# Designing a minibinder for a Flavobacterium LprI family protein

The target is a lysozyme inhibitor LprI family protein from Flavobacterium.

Target sequence: MSAQTQAEMNKSAYEDFKKADAELNRYYKKIIDVLDVNEKQLMVKAQKDWLKFRDSHCNFEIEQYKGGSISPLIFSTCLTERTNARIEDFKTILQDMNK

Starting binder: QDSLAEILLSLSNVESLEEFLEGLEQVVVEALSQKNASPRFKRLLAFLIKNFAKVIKKKAIENGFDPKITKEAFKDFYAMVDELFKVELKKQ

Predicted structure:
Amino acid sequence: MSAQTQAEMNKSAYEDFKKADAELNRYYKKIIDVLDVNEKQLMVKAQKDWLKFRDSHCNFEIEQYKGGSISPLIFSTCLTERTNARIEDFKTILQDMNK
Amino acid sequence: QDSLAEILLSLSNVESLEEFLEGLEQVVVEALSQKNASPRFKRLLAFLIKNFAKVIKKKAIENGFDPKITKEAFKDFYAMVDELFKVELKKQ
Repeated sequence: MSAQTQAEMNKSAYEDFKKADAELNRYYKKIIDVLDVNEKQLMVKAQKDWLKFRDSHCNFEIEQYKGGSISPLIFSTCLTERTNARIEDFKTILQDMNK
Repeated sequence: QDSLAEILLSLSNVESLEEFLEGLEQVVVEALSQKNASPRFKRLLAFLIKNFAKVIKKKAIENGFDPKITKEAFKDFYAMVDELFKVELKKQ
């Protein structure tokens, strides 16, 4: 009863991230499916580096909230924000490729 | 920010889901108008309020709106808001 809503809010924020991650993976596949072998290798490396950036950046973002009940929510929100920004990058890449 | 805290506390006693959700929307508007609050505080508060509104809507769909349950949920939520205020105030 005391902390149930906080846990629900943290879970809801994490579910929002999972949805954004699934959408990102959908765009990533669209890009990968139309790249030649050399371009695929470069995109695979770029995406691996981006994932490392996402995680390290969001760990920096939560530092001031560490130990608090809000920390998991802020982390999930940060992951979602970074993921939505990457989705916009991929939309631009796809648009450029279809021109 | 003291104004935001007072508005948030007033929501602990509302008697209908519609009134409660309207009050949360007004808090978002007030938060975005705060000239002295950092962009980070405004952004995080807006996400926190949006997330809380989703949880309250889900509880009301599943169990019907209950002011007592909503007041308890609001206390949990406000403790998280207080964590945001504490970080924002240390910048002063």

All structures and binding changes here are computed predictions, not experimental observations.

## Round 1

If you tried leucine 48 to alanine, alanine 73 to valine and alanine 79 to phenylalanine in the binder, what would you anticipate for binding?

Prediction: A decline. Leu48, on binder helix 3, packs against target Met9, Ile70 and Leu73, a hydrophobic patch that alanine hardly reaches. On helix 4, Val73 still meets target Thr5 and Phe79 only grazes Gln6. Lost packing at 48 is a plausible cause, though untested alone.

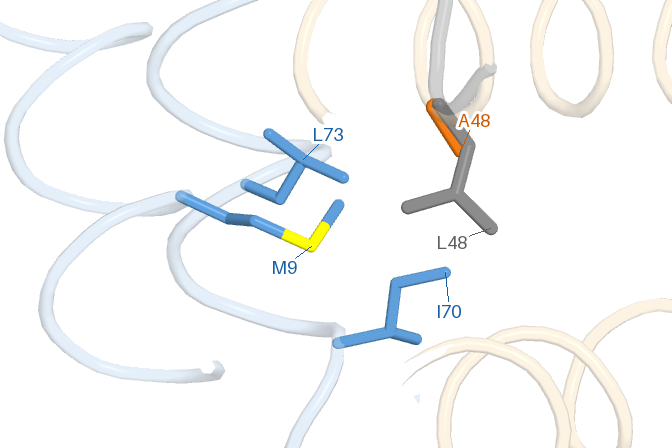
Leucine 48 to alanine near Met9, Ile70 and Leu73, with the old side chain gray, the new one orange and target residues blue. Dashes in these pictures mark polar contacts in a single prediction; the text counts only contacts that most of the models share.

## Round 2

Verdict on leucine 48 to lysine, aspartate 76 to alanine and methionine 80 to phenylalanine?

Prediction: Strongly detrimental, with no reliable binding arrangement. Binder Leu48 and Met80 share the hydrophobic patch, while Asp76 hydrogen-bonds to the backbone of target Thr5. Burying a charge, crowding the patch or losing that bond could each contribute.

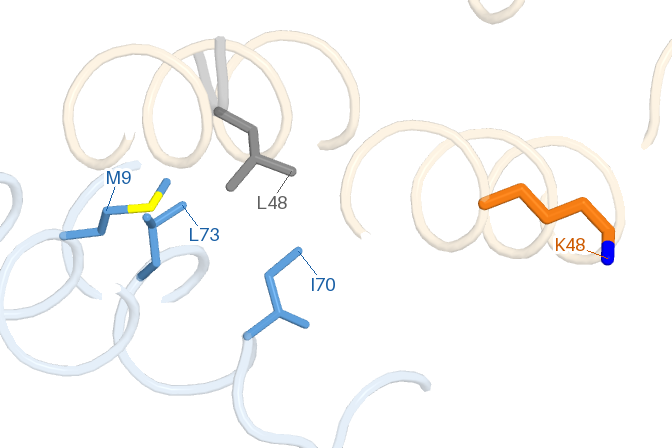
Leucine 48 to lysine, overlaid on the earlier pose near target Met9, Ile70 and Leu73.

## Round 3

Does the valine 55 to alanine variant retain, exceed or fall short of the binding of the best design so far?

Prediction: It falls short. Val55, on binder helix 3, rests against target Glu8 and Met9, whereas alanine only brushes Met9. Valine's branched side chain probably fills space that a methyl group leaves empty.

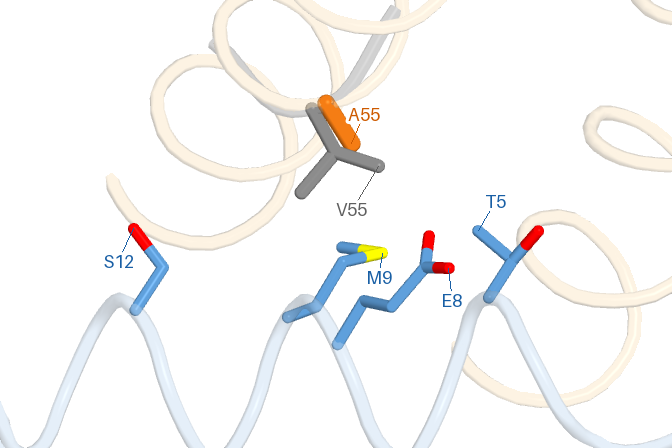
Valine 55 to alanine near target Thr5, Glu8, Met9 and Ser12.

## Round 4

What would you anticipate from arginine 40 to glycine, arginine 43 to histidine and valine 55 to glutamate?

Prediction: A steep decline, leaving no dependable pose. The binder's helix 3 arginines form salt bridges with target Glu61 and Glu81, respectively. Removing both while placing an acid beside target Glu8 probably spoils the charge match with this acidic surface.

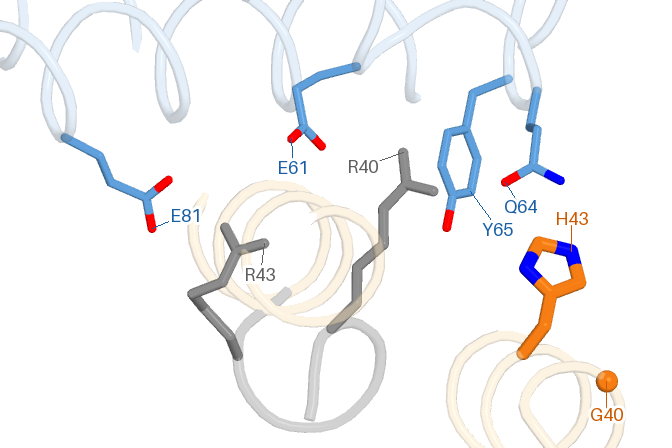
Arginine 40 to glycine and arginine 43 to histidine, overlaid on the earlier pose near target Glu61, Gln64 and Glu81.

## Round 5

Verdict on phenylalanine 47 to isoleucine?

Prediction: Neutral, so Phe47 stays. Either side chain packs against target Thr77 from binder helix 3, although binder Leu48 and Asn51 lose their packing with target Met9 in the variant. An aromatic ring appears unnecessary here.

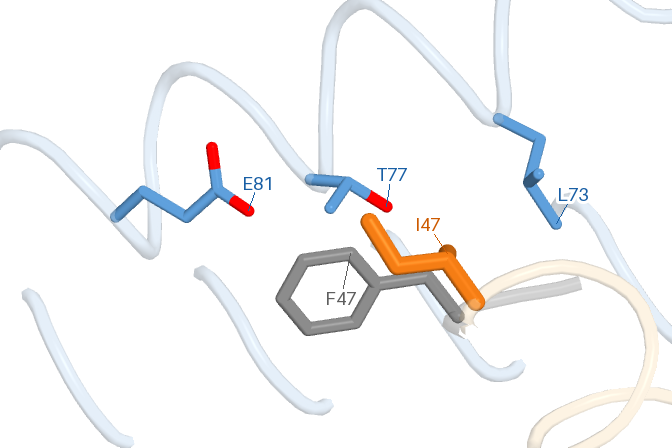
Phenylalanine 47 to isoleucine near target Leu73, Thr77 and Glu81.

## Round 6

Determine whether asparagine 51 to tyrosine retains, exceeds or falls short of the binding of the best design so far.

Prediction: It exceeds it and is carried forward. Asn51, on binder helix 3, hydrogen-bonds to target Ser12 and the Met9 backbone, and touches Met9 and Leu73. Tyrosine gives up those bonds but spreads across Met9, Ser12, Ala13, Asp16 and Leu73, and hydrogen-bonds to Asp16. A broad ring with a polar tip seems to suit this border between hydrophobic and charged surface.

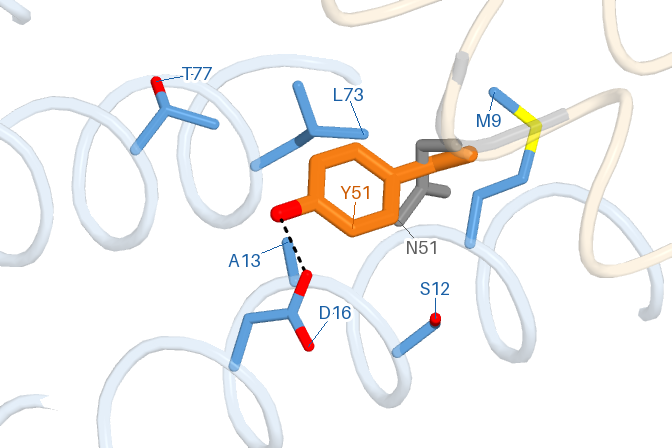
Asparagine 51 to tyrosine near target Met9, Ser12, Ala13, Asp16 and Leu73.

## Round 7

If you tried leucine 84 to asparagine, what would you anticipate?

Prediction: A large decline. Leu84, on binder helix 4, lies against target Tyr65 and Ile70. Asparagine makes no lasting contact, and the binder docks differently. The two side chains are similar in size, which suggests that hydrophobic character holds this spot.

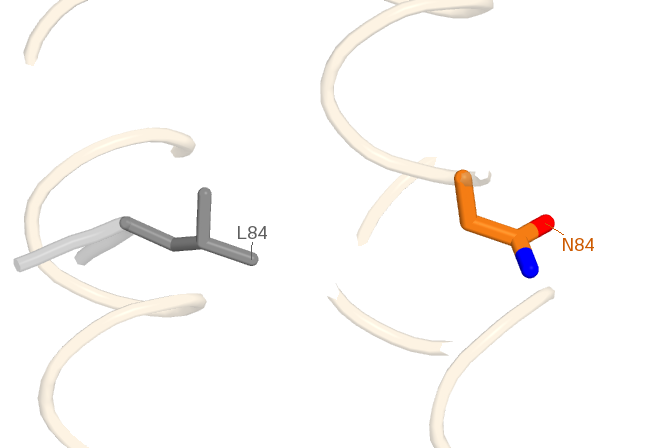
Leucine 84 to asparagine, with the earlier binder overlaid on the variant's pose.

## Round 8

Verdict on lysine 54 to glutamate?

Prediction: Strongly detrimental, and no convincing complex emerges. Lys54, on binder helix 3, forms a salt bridge with target Asp16. Reversing its charge probably turns that attraction into repulsion.

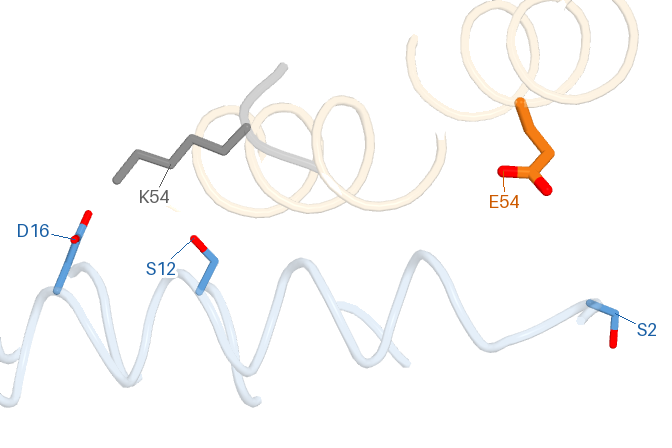
Lysine 54 to glutamate, overlaid on the earlier pose near target Ser12 and Asp16.

## Round 9

With leucine 44 to histidine, phenylalanine 47 to asparagine and lysine 91 to asparagine, does binding retain, exceed or fall short of its best level so far?

Prediction: It exceeds it, and all three substitutions are kept. Binder His44 preserves leucine's packing on target Tyr65 and Ile74 and adds a hydrogen bond to Glu61. Asn47 still meets target Thr77. On helix 4, Asn91 hydrogen-bonds to target Gln64, which lysine only grazed. Binder Arg43 also gains a salt bridge to target Glu61. Better polar pairing may explain the gain, but no substitution can be credited alone.

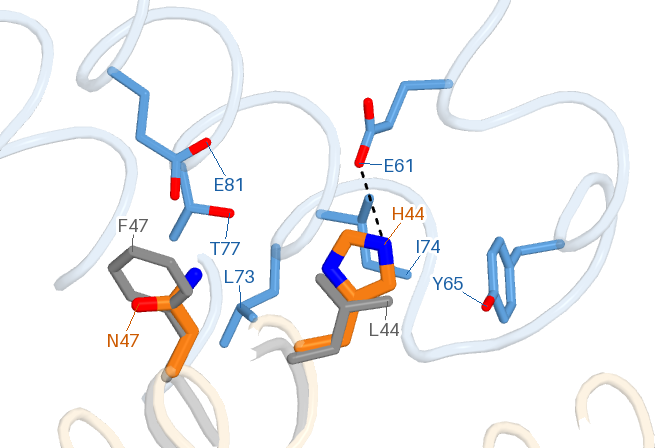
Leucine 44 to histidine and phenylalanine 47 to asparagine near target Glu61, Tyr65, Ile74 and Thr77.

## Round 10

What would you anticipate from tyrosine 51 to lysine, methionine 80 to lysine and glutamate 83 to glutamine?

Prediction: A sharp decline, without a trustworthy pose. Binder Tyr51 and Met80 both cover target Met9 and Leu73, where added charges may be costly. Binder Glu83 hydrogen-bonds to the target's loop at Ser69 and Ile70, and neutral glutamine may hold it less firmly.

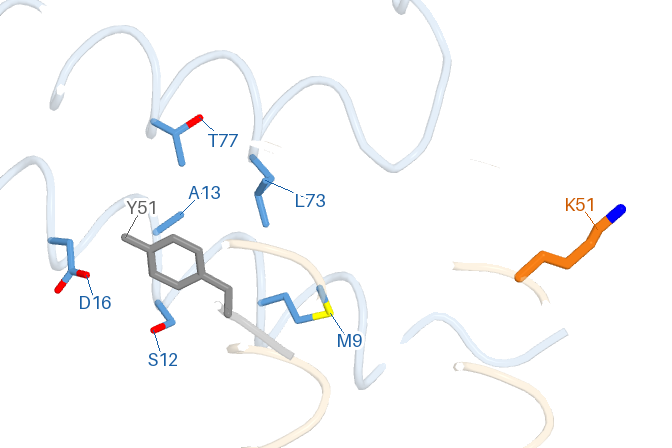
Tyrosine 51 to lysine, overlaid on the earlier pose near target Met9, Asp16 and Leu73.

## Round 11

Verdict on leucine 48 to tyrosine, lysine 59 to methionine and phenylalanine 77 to tryptophan?

Prediction: Strongly detrimental. Binder Tyr48 adds contact with target Met9 and a hydrogen bond to Gln6. However, Met59 loses the salt bridge to target Glu8, Trp77 loses phenylalanine's contact with Met9, and binder Asp76 releases its bonds to Thr5 and Gln6. The larger rings may push helix 4 away.

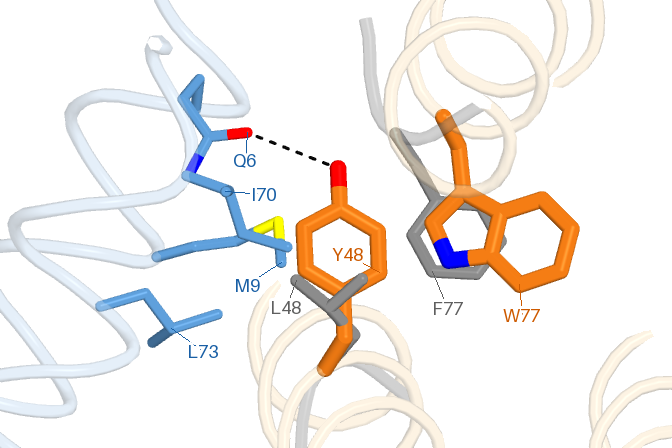
Leucine 48 to tyrosine and phenylalanine 77 to tryptophan near target Gln6, Met9, Ile70 and Leu73.

## Round 12

Does isoleucine 7 to alanine retain, exceed or fall short of the binding of the best design so far?

Prediction: It exceeds it and is adopted. Position 7, on binder helix 1, makes no steady target contact with either side chain. Binder Asp76 picks up packing against target Ala3, but the contacts do not clearly explain the gain.

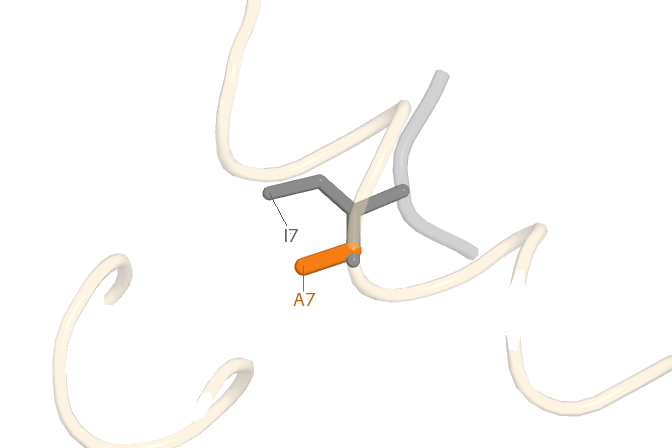
Isoleucine 7 to alanine, with no target residue close enough to show.

## Round 13

If you tried tyrosine 51 to lysine alone, what would you anticipate?

Prediction: A decline. Binder Lys51 keeps much of the packing and forms a salt bridge with target Asp16, but no longer reaches Thr77. A flexible chain probably covers this surface less well than a ring. The drop is milder than in round 10, suggesting that the substitutions at 80 or 83 contribute there.

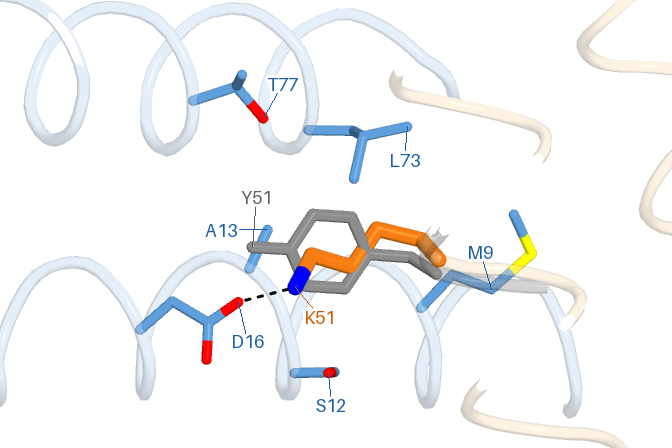
Tyrosine 51 to lysine near target Met9, Asp16, Leu73 and Thr77.

## Round 14

Verdict on aspartate 2 to lysine, valine 29 to lysine and alanine 79 to lysine?

Prediction: Neutral, and none is kept. Binder positions 2, in a loop, and 29, on helix 2, lie outside the interface, while Lys79 only skims target Ser2 and Gln6. Positive charge without a partner appears to add little.

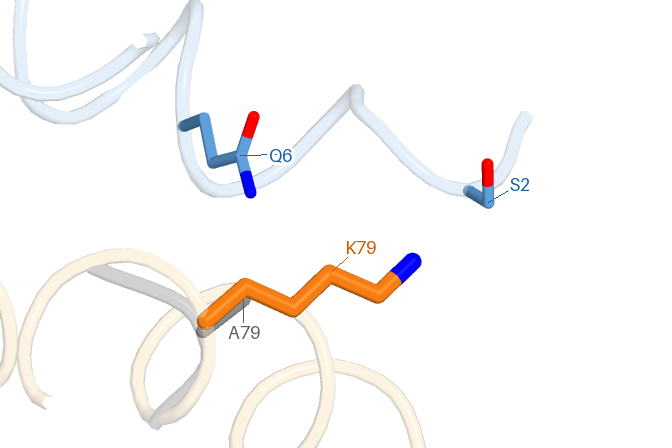
Alanine 79 to lysine near target Ser2 and Gln6.

## Round 15

With serine 12 to alanine, leucine 24 to valine and isoleucine 56 to methionine, does binding retain, exceed or fall short of its best level so far?

Prediction: It retains it, and the best design so far stands. These binder residues, on helices 1, 2 and 3, make no lasting target contact before or after, which may explain the tolerance.

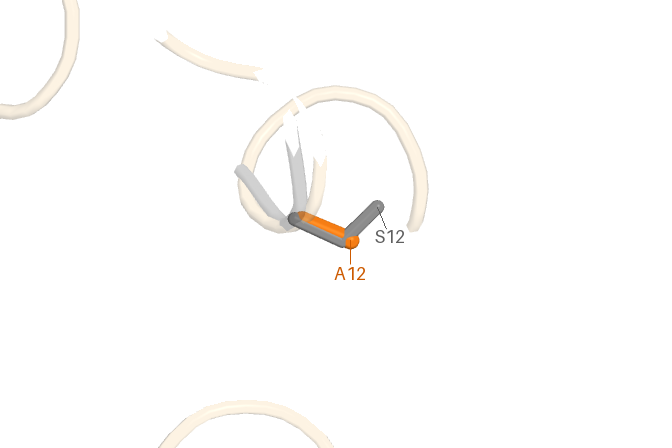
Binder serine 12 to alanine, with no target residue close enough to show.

## Round 16

What would you anticipate from alanine 73 to glycine?

Prediction: Essentially no change, so alanine remains. Binder Ala73 packs against target Thr5, which glycine scarcely touches. That small contact seems dispensable.

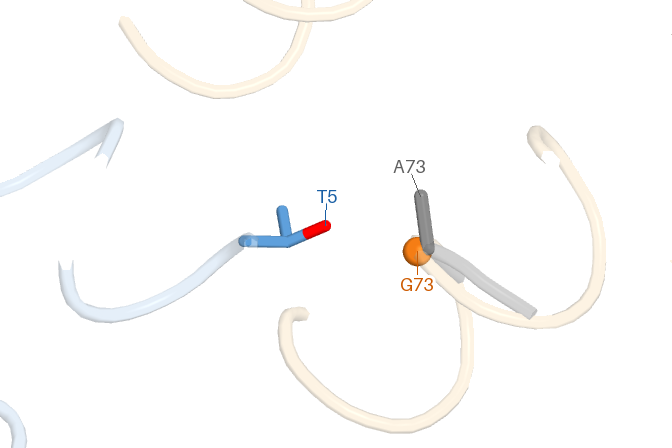
Alanine 73 to glycine near target Thr5.

## Round 17

Verdict on asparagine 13 to glutamate, glutamate 15 to glutamine and alanine 79 to lysine?

Prediction: Neutral, and the variant is set aside. Binder loop positions 13 and 15 have no steady target contact, and Lys79 again only brushes target Ser2 and Gln6, consistent with a tolerant rim position.

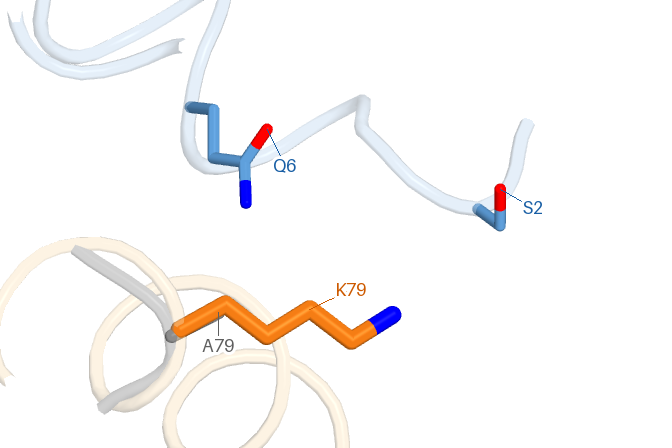
Alanine 79 to lysine beside target Ser2 and Gln6.

## Round 18

With arginine 40 to histidine, methionine 80 to isoleucine and glutamate 83 to threonine, does binding retain, exceed or fall short of its best level so far?

Prediction: It falls far short. Binder His40 loses arginine's hydrogen bond to target Gln64. Ile80 keeps target Gln6 but leaves Met9, Ile70 and Leu73, and Thr83 loses the bonds to Ser69 and Ile70. All three replacements are shorter and probably lack the reach.

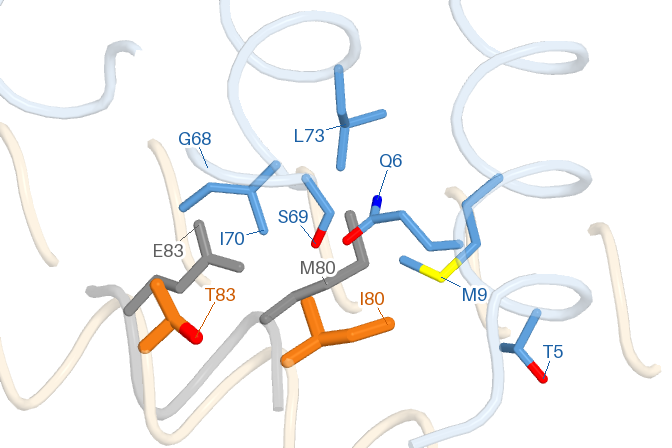
Methionine 80 to isoleucine and glutamate 83 to threonine near target Gln6, Met9, Ser69 and Ile70.

## Round 19

If you tried alanine 73 to valine, aspartate 76 to leucine and phenylalanine 77 to tyrosine, what would you anticipate?

Prediction: A large decline. Binder Leu76 still packs near the target's N-terminus, but cannot reproduce aspartate's hydrogen bonds to the Gln4 and Thr5 backbone. Tyr77 loses target Met9, and Val73 only grazes Thr5. Together, these losses probably loosen helix 4.

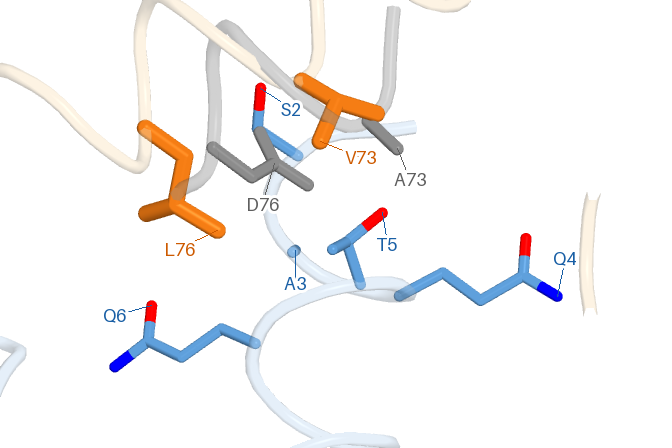
Aspartate 76 to leucine and alanine 73 to valine near target Ala3, Gln4, Thr5 and Gln6.

## What this target wants from a binder

The best design overall comes from round 12 and carries Ala7, His44, Asn47, Tyr51 and Asn91. It is predicted to bind far better than the starting binder, with a confidently modelled interface.

Final binder: QDSLAEALLSLSNVESLEEFLEGLEQVVVEALSQKNASPRFKRHLANLIKYFAKVIKKKAIENGFDPKITKEAFKDFYAMVDELFKVELKNQ

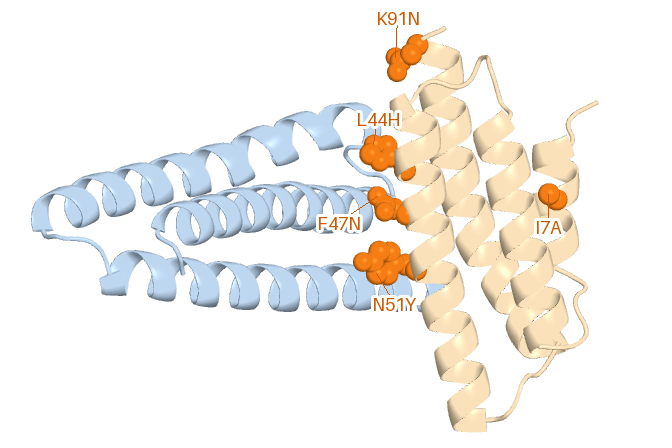
The final complex, with the target pale blue, the binder pale orange and side chains that differ from the start as orange spheres.

The predictions favor a hydrophobic center on binder helices 3 and 4. Leu48, Phe52, Val55, Phe77, Met80 and Leu84 cover target Met9, Tyr65, Ile70 and Leu73, while Tyr51 extends that cover toward Asp16. Single substitutions support a ring at 51, more bulk than alanine at 55 and a nonpolar side chain at 84.

Around this center, they favor matched polar partners. Binder Arg43, Lys54 and Lys59 pair with target Glu61, Asp16 and Glu8. Binder Asp76 and Glu83 accept hydrogen bonds from the target backbone, while Arg40, His44, Asn47 and Asn91 bond to target Gln64, Glu61 and Thr77. Among these partners, only Lys54 is tested alone.

The predictions argue against putting an acid opposite target Asp16 or a polar group at binder position 84. Less certainly, because the evidence comes from combined substitutions, they discourage burying charge in the center, enlarging 48 and 77, and replacing the acids at 76 and 83.